Sequence changes in a nanobody designed against the 13 kDa ribonucleoprotein-associated protein

Target, the eukaryotic 13 kDa ribonucleoprotein-associated protein: MSAPNPKAFPLADAALTQQILDVVQQAANLRQLKKGANEATKTLNRGISEFIIMAADCEPIEILLHLPLLCEDKNVPYVFVPSRVALGRACGVSRPVIAASITTNDASAIKTQIYAVKDKIETLLI

Starting binder, a nanobody (VHH) of 114 residues: QVQLVESGGGLVQAEGSLRLSCLVSGDFSSIYAMGWYRQAPGKQREFVARISRYGNIRYADSVRGRFTISKDNSKKTLYLQMGSLQPEDTAVYYCRLLYYRPYWGQGTQVTVSS

Predicted starting complex, target first:
Amino acid sequence: MSAPNPKAFPLADAALTQQILDVVQQAANLRQLKKGANEATKTLNRGISEFIIMAADCEPIEILLHLPLLCEDKNVPYVFVPSRVALGRACGVSRPVIAASITTNDASAIKTQIYAVKDKIETLLI
Amino acid sequence: QVQLVESGGGLVQAEGSLRLSCLVSGDFSSIYAMGWYRQAPGKQREFVARISRYGNIRYADSVRGRFTISKDNSKKTLYLQMGSLQPEDTAVYYCRLLYYRPYWGQGTQVTVSS
């Protein structure tokens, strides 16, 4: 992996990336995940997104850049991970995924893990 | 590229008011969000207030009700009206502009005396 696109802000480091991908996989298993840029947009507009994950190696990255804008407007944390292939695997599909949304569930078994990731992402957004 | 120039800092007595300005050069229409952060000596930079491109506003709990963020798109200027100032508000205040990534101004010092 070479240097990522500077427009992919904020970019998770390796440790945070692994933590994010683990939460994505668990959210997929619990049906608390929406895959794709269009589905992520819908969750933001509906107010049901906990945070948004995007892939920094999306080409062209401009197809994702409405998501950071909408997240800032909706006060939803967002983060880039380096690889759309890795994100796709975490989502439980065999193809790349360029964006995903963790959806709100107050009774979720992974609520603590989701909040831990949200806190770390918010530190990066400074 | 985008450049930010803050002004309006200074020394003020407790319970006083100041208005900070941040003049933005460059493409103002593409900005995702704008905001104010502050850093007191020996502390981490902390969030104060933010306004999104669409006008949604958020404040830190410590300043809610005392500070007002606004913008003037025609003047390419972000404002922070600070009221009921306390010594704890003493800090360097930074304008922050998010356009793909964060851009920061040079900062303006606000000092609140007892």

The site centres on a helical stretch of the target, where nonpolar Leu65, Pro68 and Leu69 precede acidic Glu72 and Asp73. Target residues Lys7, Phe9, Asn75, Leu125 and Ile126 lie around it. The binder's CDR1 and CDR2 loops meet the helical stretch, and CDR3 also reaches both ends of the target chain. Numbering is sequential along each chain and follows no antibody scheme.

All structures and binding outcomes here are computed predictions, with no assay behind them. Each trial alters the parent sequence, meaning the best design so far, and is compared with it.

Trial 1. Variant Y32H is predicted to bind more loosely than the parent sequence. In CDR1, Tyr32 rests against target Pro68 and Leu69, whereas histidine reaches only Leu69. The smaller, more polar ring probably covers this nonpolar patch less well, and the change is dropped.

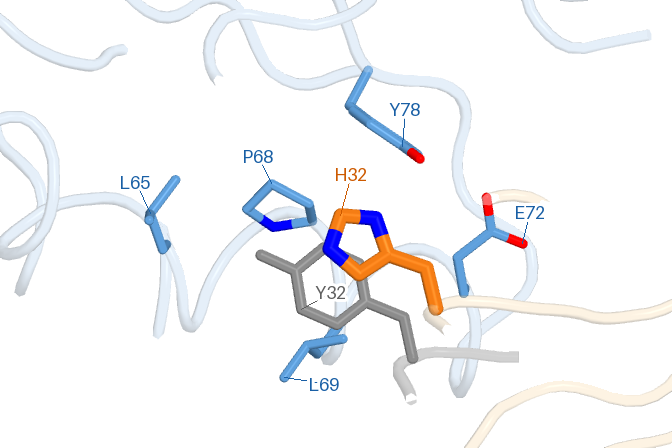
Y32H near target Pro68 and Leu69, with the old side chain in gray, the new one in orange and target residues in blue. In every panel, a dashed line is a polar contact in that particular model; the text counts only contacts that most of the models share.

Trial 2. With Y32P, A33V and R50K, predicted binding weakens sharply. In CDR1, Pro32 has no stable contact, while Val33 still lies against target Glu72. In CDR2, Lys50 keeps arginine's salt bridge to Glu72 but loses its hydrogen bond to Asn75. Binder Arg96 gains a salt bridge to Glu72, yet other contacts with target Lys7, Phe9 and the Asp73 backbone disappear. The effects of the changes cannot be separated, and none is kept.

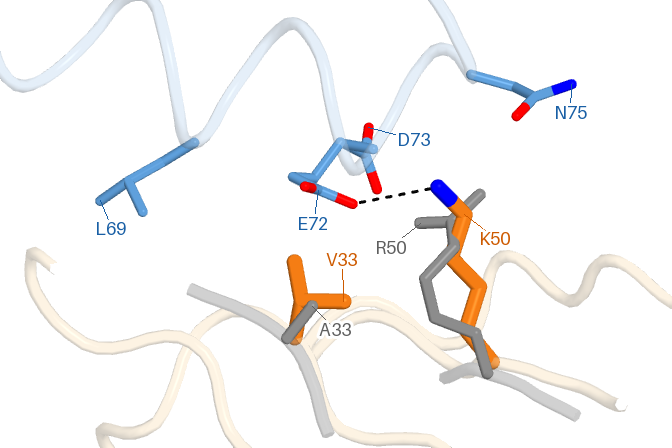
R50K and A33V beside target Glu72, Asp73 and Asn75.

Trial 3. Once Y54F and Y99R are introduced, the modelled interaction strengthens. Phe54 in CDR2 lies against target Leu69 and Asp73 as tyrosine does, so the hydroxyl appears dispensable. Position 99 in CDR3 has no lasting contact in either form. Binder Asn56 now presses against Asp73, and binder Arg58 hydrogen-bonds to Asn75, so the benefit may be indirect. Both changes enter the parent sequence.

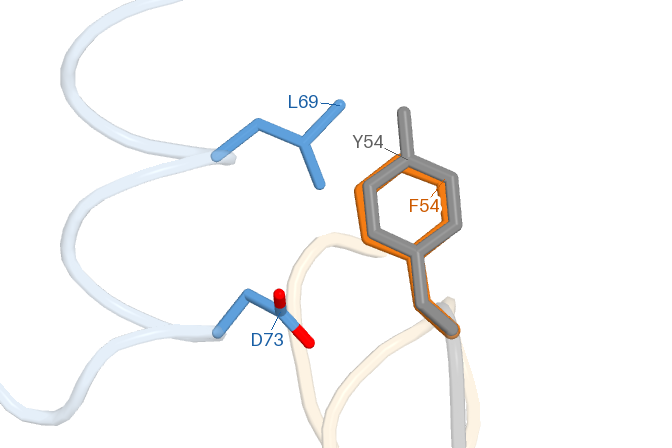
Y54F beside target Leu69 and Asp73.

Trial 4. Per the model, binding after R101G declines. Arg101 in CDR3 leans on the ring of target Phe9, which glycine hardly reaches. The lost side chain, a more flexible loop, or both could be responsible. Arg101 stays.

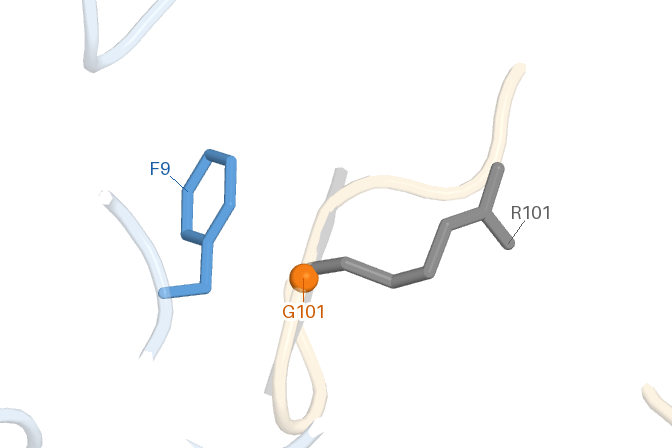
R101G next to target Phe9.

Trial 5. The variant with Y32W, R96L and R101E is predicted to bind far more loosely. In the parent sequence, Tyr32 covers target Pro68 and Leu69, Arg96 in CDR3 hydrogen-bonds to the Leu125 backbone, and Arg101 meets Phe9. The variant cannot be placed reliably on the target, so its contacts offer no explanation. It is discarded.

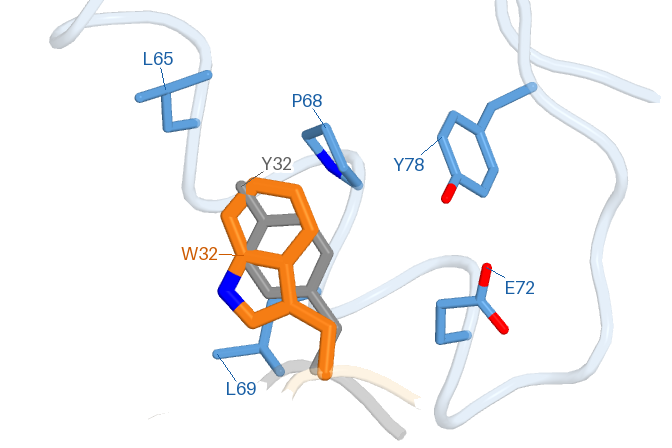
Y32W with target Leu65, Pro68, Leu69, Glu72 and Tyr78.

Trial 6. With Y100I and P102S, computed binding falls steeply. These CDR3 changes remove the ring that lies along target Lys7 and the proline that sits against target Phe9. Proline also restrains the backbone, so the loop may lose its shape, but the new complex is too uncertain to show this. The parent sequence stands.

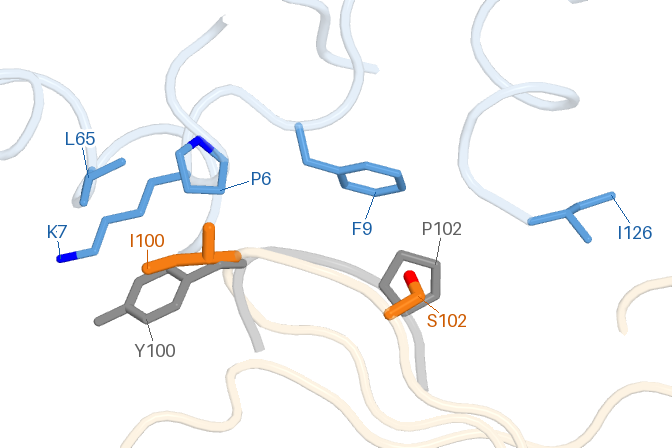
Y100I and P102S overlaid on the earlier design's pose, near target Lys7, Phe9 and Ile126.

Trial 7. Once L98Y, Y100F and R101Y are introduced, the predicted interaction weakens greatly. The original CDR3 residues contact target Phe9 and Glu72 (Leu98), Lys7 (Tyr100) and Phe9 (Arg101). The added rings may crowd this region, although no dependable binding geometry emerges to confirm it. All three changes are dropped.

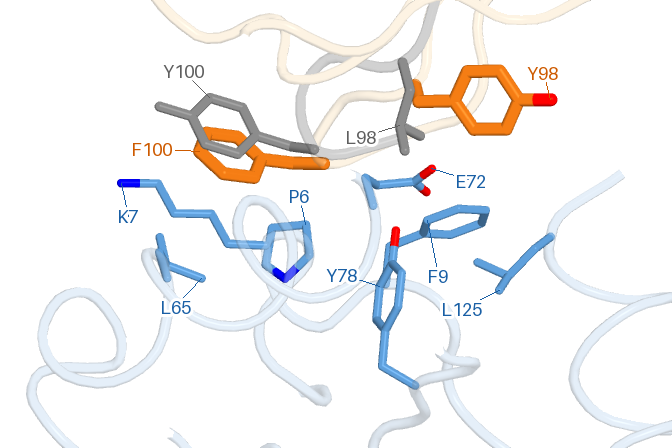
Y100F and L98Y with target Lys7, Phe9 and Glu72.

Trial 8. Per the model, binding after F54R and I57T moves downward. Arg54 forms a salt bridge with target Asp73 but gives up the contact with Leu69, and binder Asn56 no longer presses against Asp73. Position 57, also in CDR2, makes no consistent contact before or after. The charge pair seems not to repay the lost nonpolar contact, though I57T may contribute. Neither change is kept.

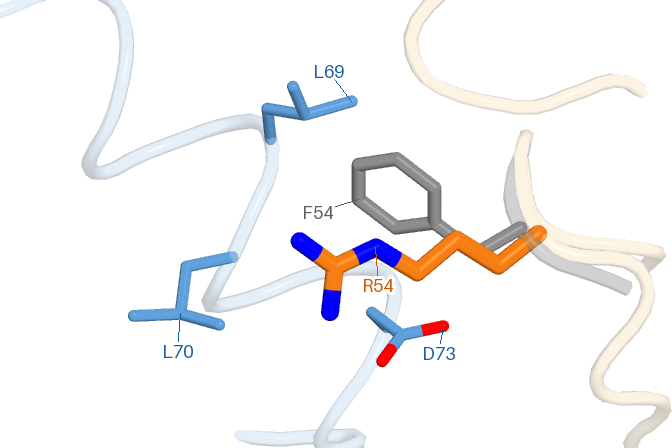
F54R beside target Leu69, Leu70 and Asp73.

Trial 9. The variant with S52E and R96A is expected to bind much more loosely. Ser52 in CDR2 hydrogen-bonds to target Asp73, so glutamate there would put two negative charges together. Alanine's side chain cannot replace the Arg96 hydrogen bond to the target's Leu125 backbone. Either could matter, but the variant's placement is uncertain, and it is set aside.

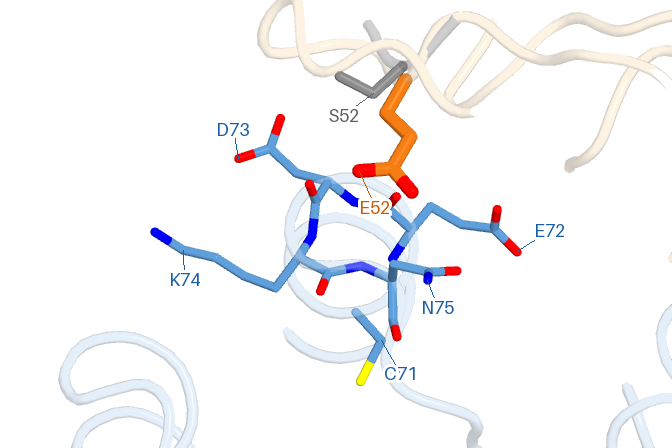
S52E overlaid on the earlier design's pose, near target Glu72, Asp73 and Asn75.

Trial 10. With Y32R, A33S and R53S, predicted binding improves. Arg32 keeps the contact with target Pro68 and adds hydrogen bonds to Tyr78 and the backbone of Lys7 and Phe9, a role suited to a long side chain with several donors. Ser33 sits against Glu72 as alanine does and adds a hydrogen bond to it. These gains plausibly outweigh the losses: Ser53 in CDR2 only grazes Leu69, where arginine rests firmly, and binder Arg58 and Arg101 lose their hydrogen bond to Asn75 and contact with Phe9, respectively. All three changes are carried forward.

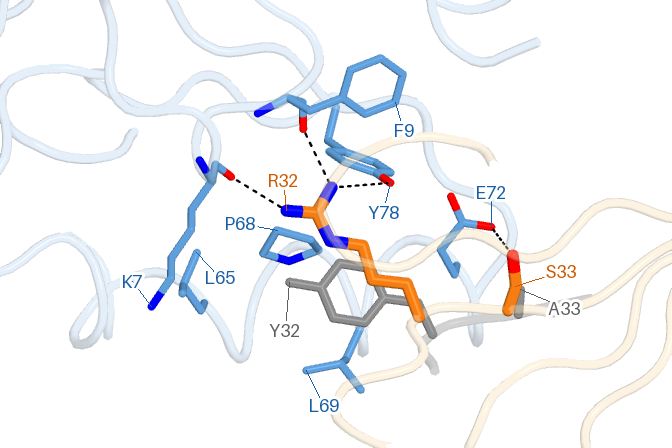
Y32R and A33S with target Lys7, Phe9, Pro68, Glu72 and Tyr78.

Trial 11. Once R32E and F54L are introduced, the modelled interaction weakens severely. Glu32 holds none of arginine's contacts, consistent with a carboxylate being unable to donate hydrogen bonds. Leu54 retains target Asp73 but loses Leu69. The binder shifts, its Leu98 leaving Phe9 and its Arg96 pairing with Glu72. The parent sequence is unchanged.

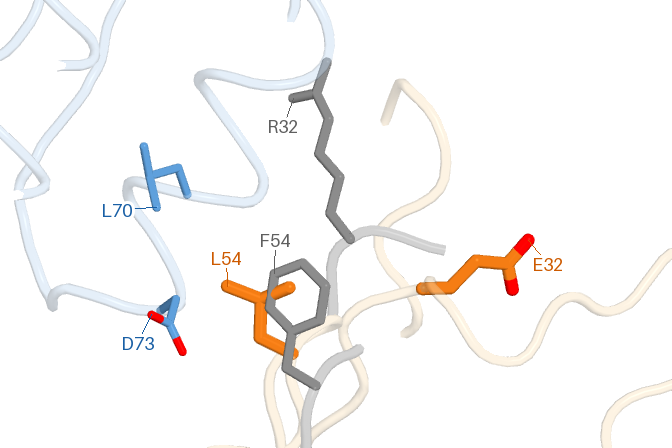
R32E and F54L, with the old binder overlaid on the new pose, near target Leu70 and Asp73.

Trial 12. Per the model, binding after I31N drops a long way. Ile31 in CDR1 only brushes target Leu69, and the variant has no trustworthy placement, so the contacts do not explain the result. Isoleucine may support the shape of the loop, and it is retained.

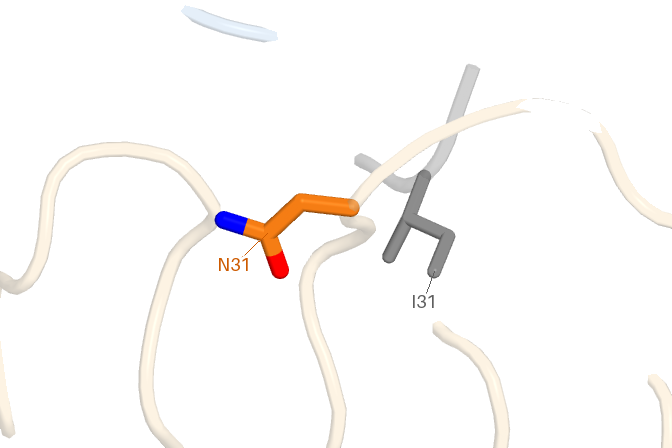
I31N overlaid on the earlier design's pose, with no target residue close enough to be drawn.

Trial 13. The variant with S53T, L98V and Y100F is predicted to bind more loosely. Thr53 loses serine's marginal contact with target Leu69, the shorter Val98 reaches Phe9 but no longer Glu72, and Phe100 still lies along Lys7. Reduced reach at position 98 is one possible cause, although it is not isolated. None of the changes is adopted.

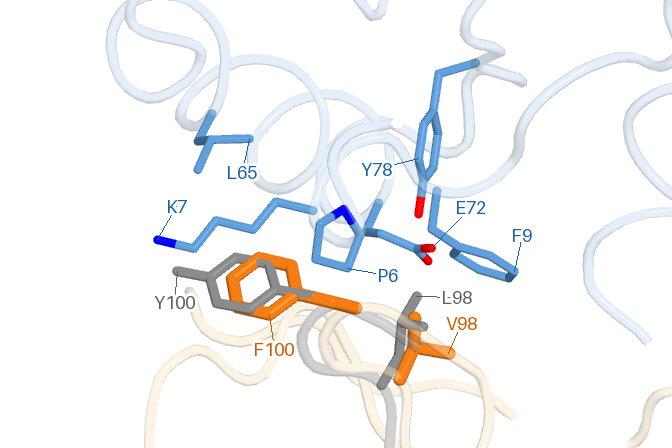
Y100F and L98V with target Lys7, Phe9 and Glu72.

Trial 14. With S52H, computed binding weakens sharply. His52 trades serine's hydrogen bond to target Asp73 for one to the Glu72 backbone and presses against both residues. Binder Ser33 meanwhile loses both its hydrogen bond and its close contact with Glu72. The ring apparently disturbs an arrangement that suits two small hydroxyl side chains. Ser52 stays.

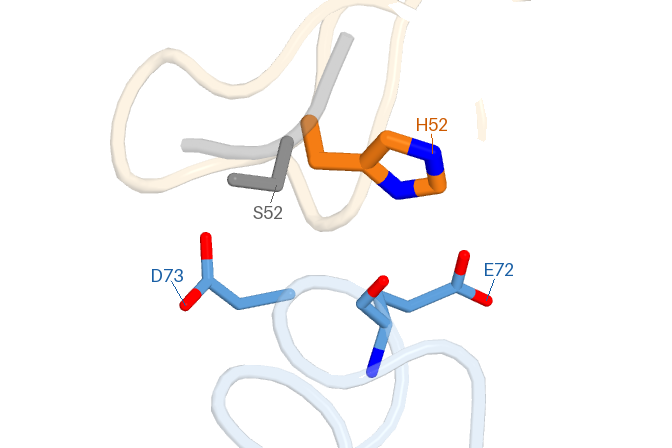
S52H beside target Glu72 and Asp73.

Trial 15. Once I31V and R32Y are introduced, the predicted interaction weakens. Val31 skims target Leu69 much as isoleucine does. Tyr32 returns to Pro68 and Leu69 without arginine's hydrogen bonds to Lys7, Phe9 and Tyr78. This supports a role for those bonds, although trial 12 shows that position 31 can matter with little contact. Both changes are dropped.

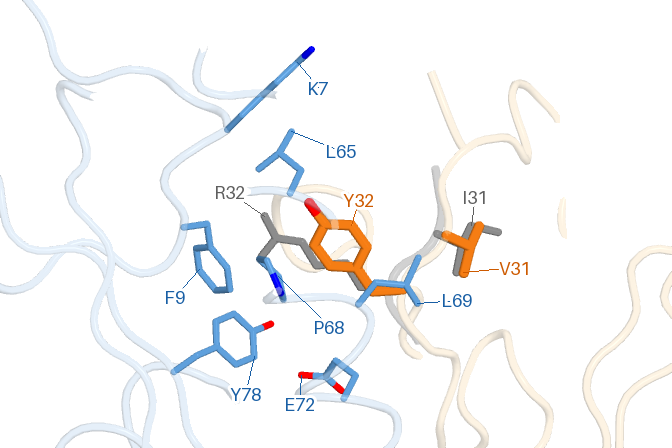
R32Y and I31V with target Lys7, Phe9, Pro68, Leu69 and Tyr78.

Trial 16. Per the model, binding after S30Y moves upward. Ser30 in CDR1 has no stable contact, whereas Tyr30 lies across target Leu65 and Leu69 and hydrogen-bonds to the Leu65 backbone. Binder Arg32 also settles against Tyr78. Tyrosine probably suits this spot because its ring covers the leucines while its hydroxyl can reach a polar partner. The change enters the parent sequence.

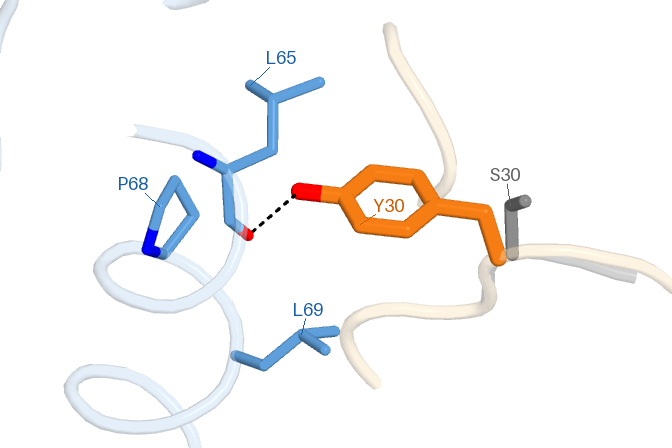
S30Y beside target Leu65, Pro68 and Leu69.

Trial 17. The variant with Y30S, R32P and F54L is expected to bind far more loosely. It removes the Tyr30 ring from target Leu65 and Leu69, the Arg32 hydrogen bond donors, and the Phe54 ring that now contacts Leu69, Leu70 and Asp73. No credible complex emerges, so the loss cannot be apportioned. The variant is discarded.

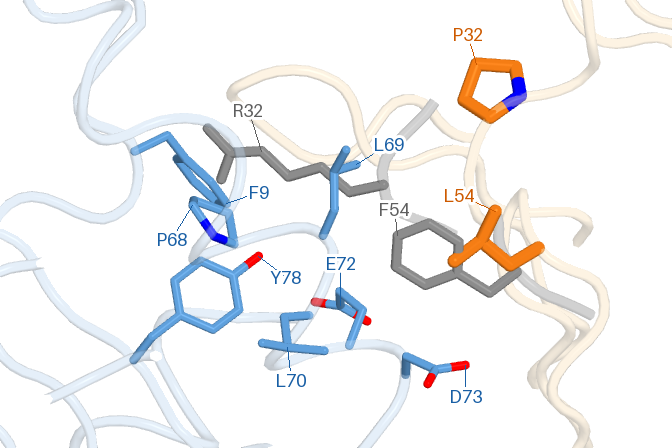
R32P and F54L overlaid on the earlier design's pose, near target Phe9, Pro68, Leu69, Leu70, Asp73 and Tyr78.

The best design is that of trial 16, which carries S30Y, Y32R, A33S, R53S, Y54F and Y99R. It is predicted to bind far better than the starting binder, and its interface is modelled with confidence.

Final binder: QVQLVESGGGLVQAEGSLRLSCLVSGDFSYIRSMGWYRQAPGKQREFVARISSFGNIRYADSVRGRFTISKDNSKKTLYLQMGSLQPEDTAVYYCRLLRYRPYWGQGTQVTVSS

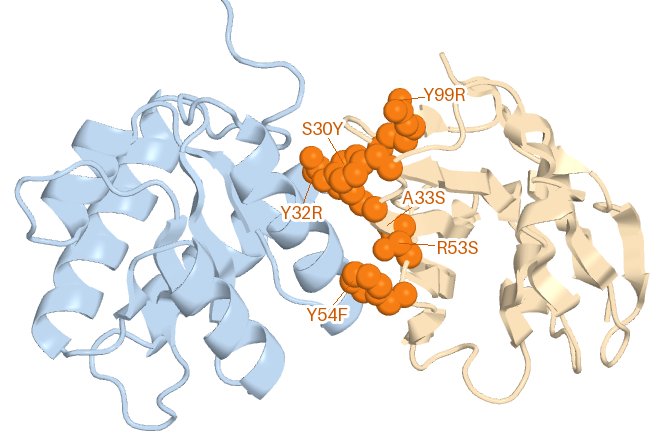
The whole final complex, with the target in pale blue, the binder in pale orange and side chains that differ from the start as orange spheres.

Against this target, the predictions favor aromatic rings over the helical leucines, with binder Tyr30 on Leu65 and Leu69 and binder Phe54 on Leu69 and Leu70. They also favor a long hydrogen bond donor, arginine, at position 32, reaching target Tyr78 and the backbone of Lys7 and Phe9. Target Glu72 and Asp73 are best met by small polar side chains (Ser33, Ser52 and Asn56) and a salt bridge from Arg50 to Glu72. In CDR3, the favored design keeps nonpolar Leu98 and Pro102 against target Phe9, Tyr100 along Lys7, and Arg96 bonded to the Leu125 backbone. Of the adopted changes, only S30Y is tested alone, so the others are supported as combinations.

The predictions disfavor histidine at binder positions 32 and 52, asparagine at 31 and glycine at 101, each tested singly. With less certainty, they argue against glutamate at 32 or 52, proline at 32, loss of the ring at 54, and replacing several CDR3 contact residues at once.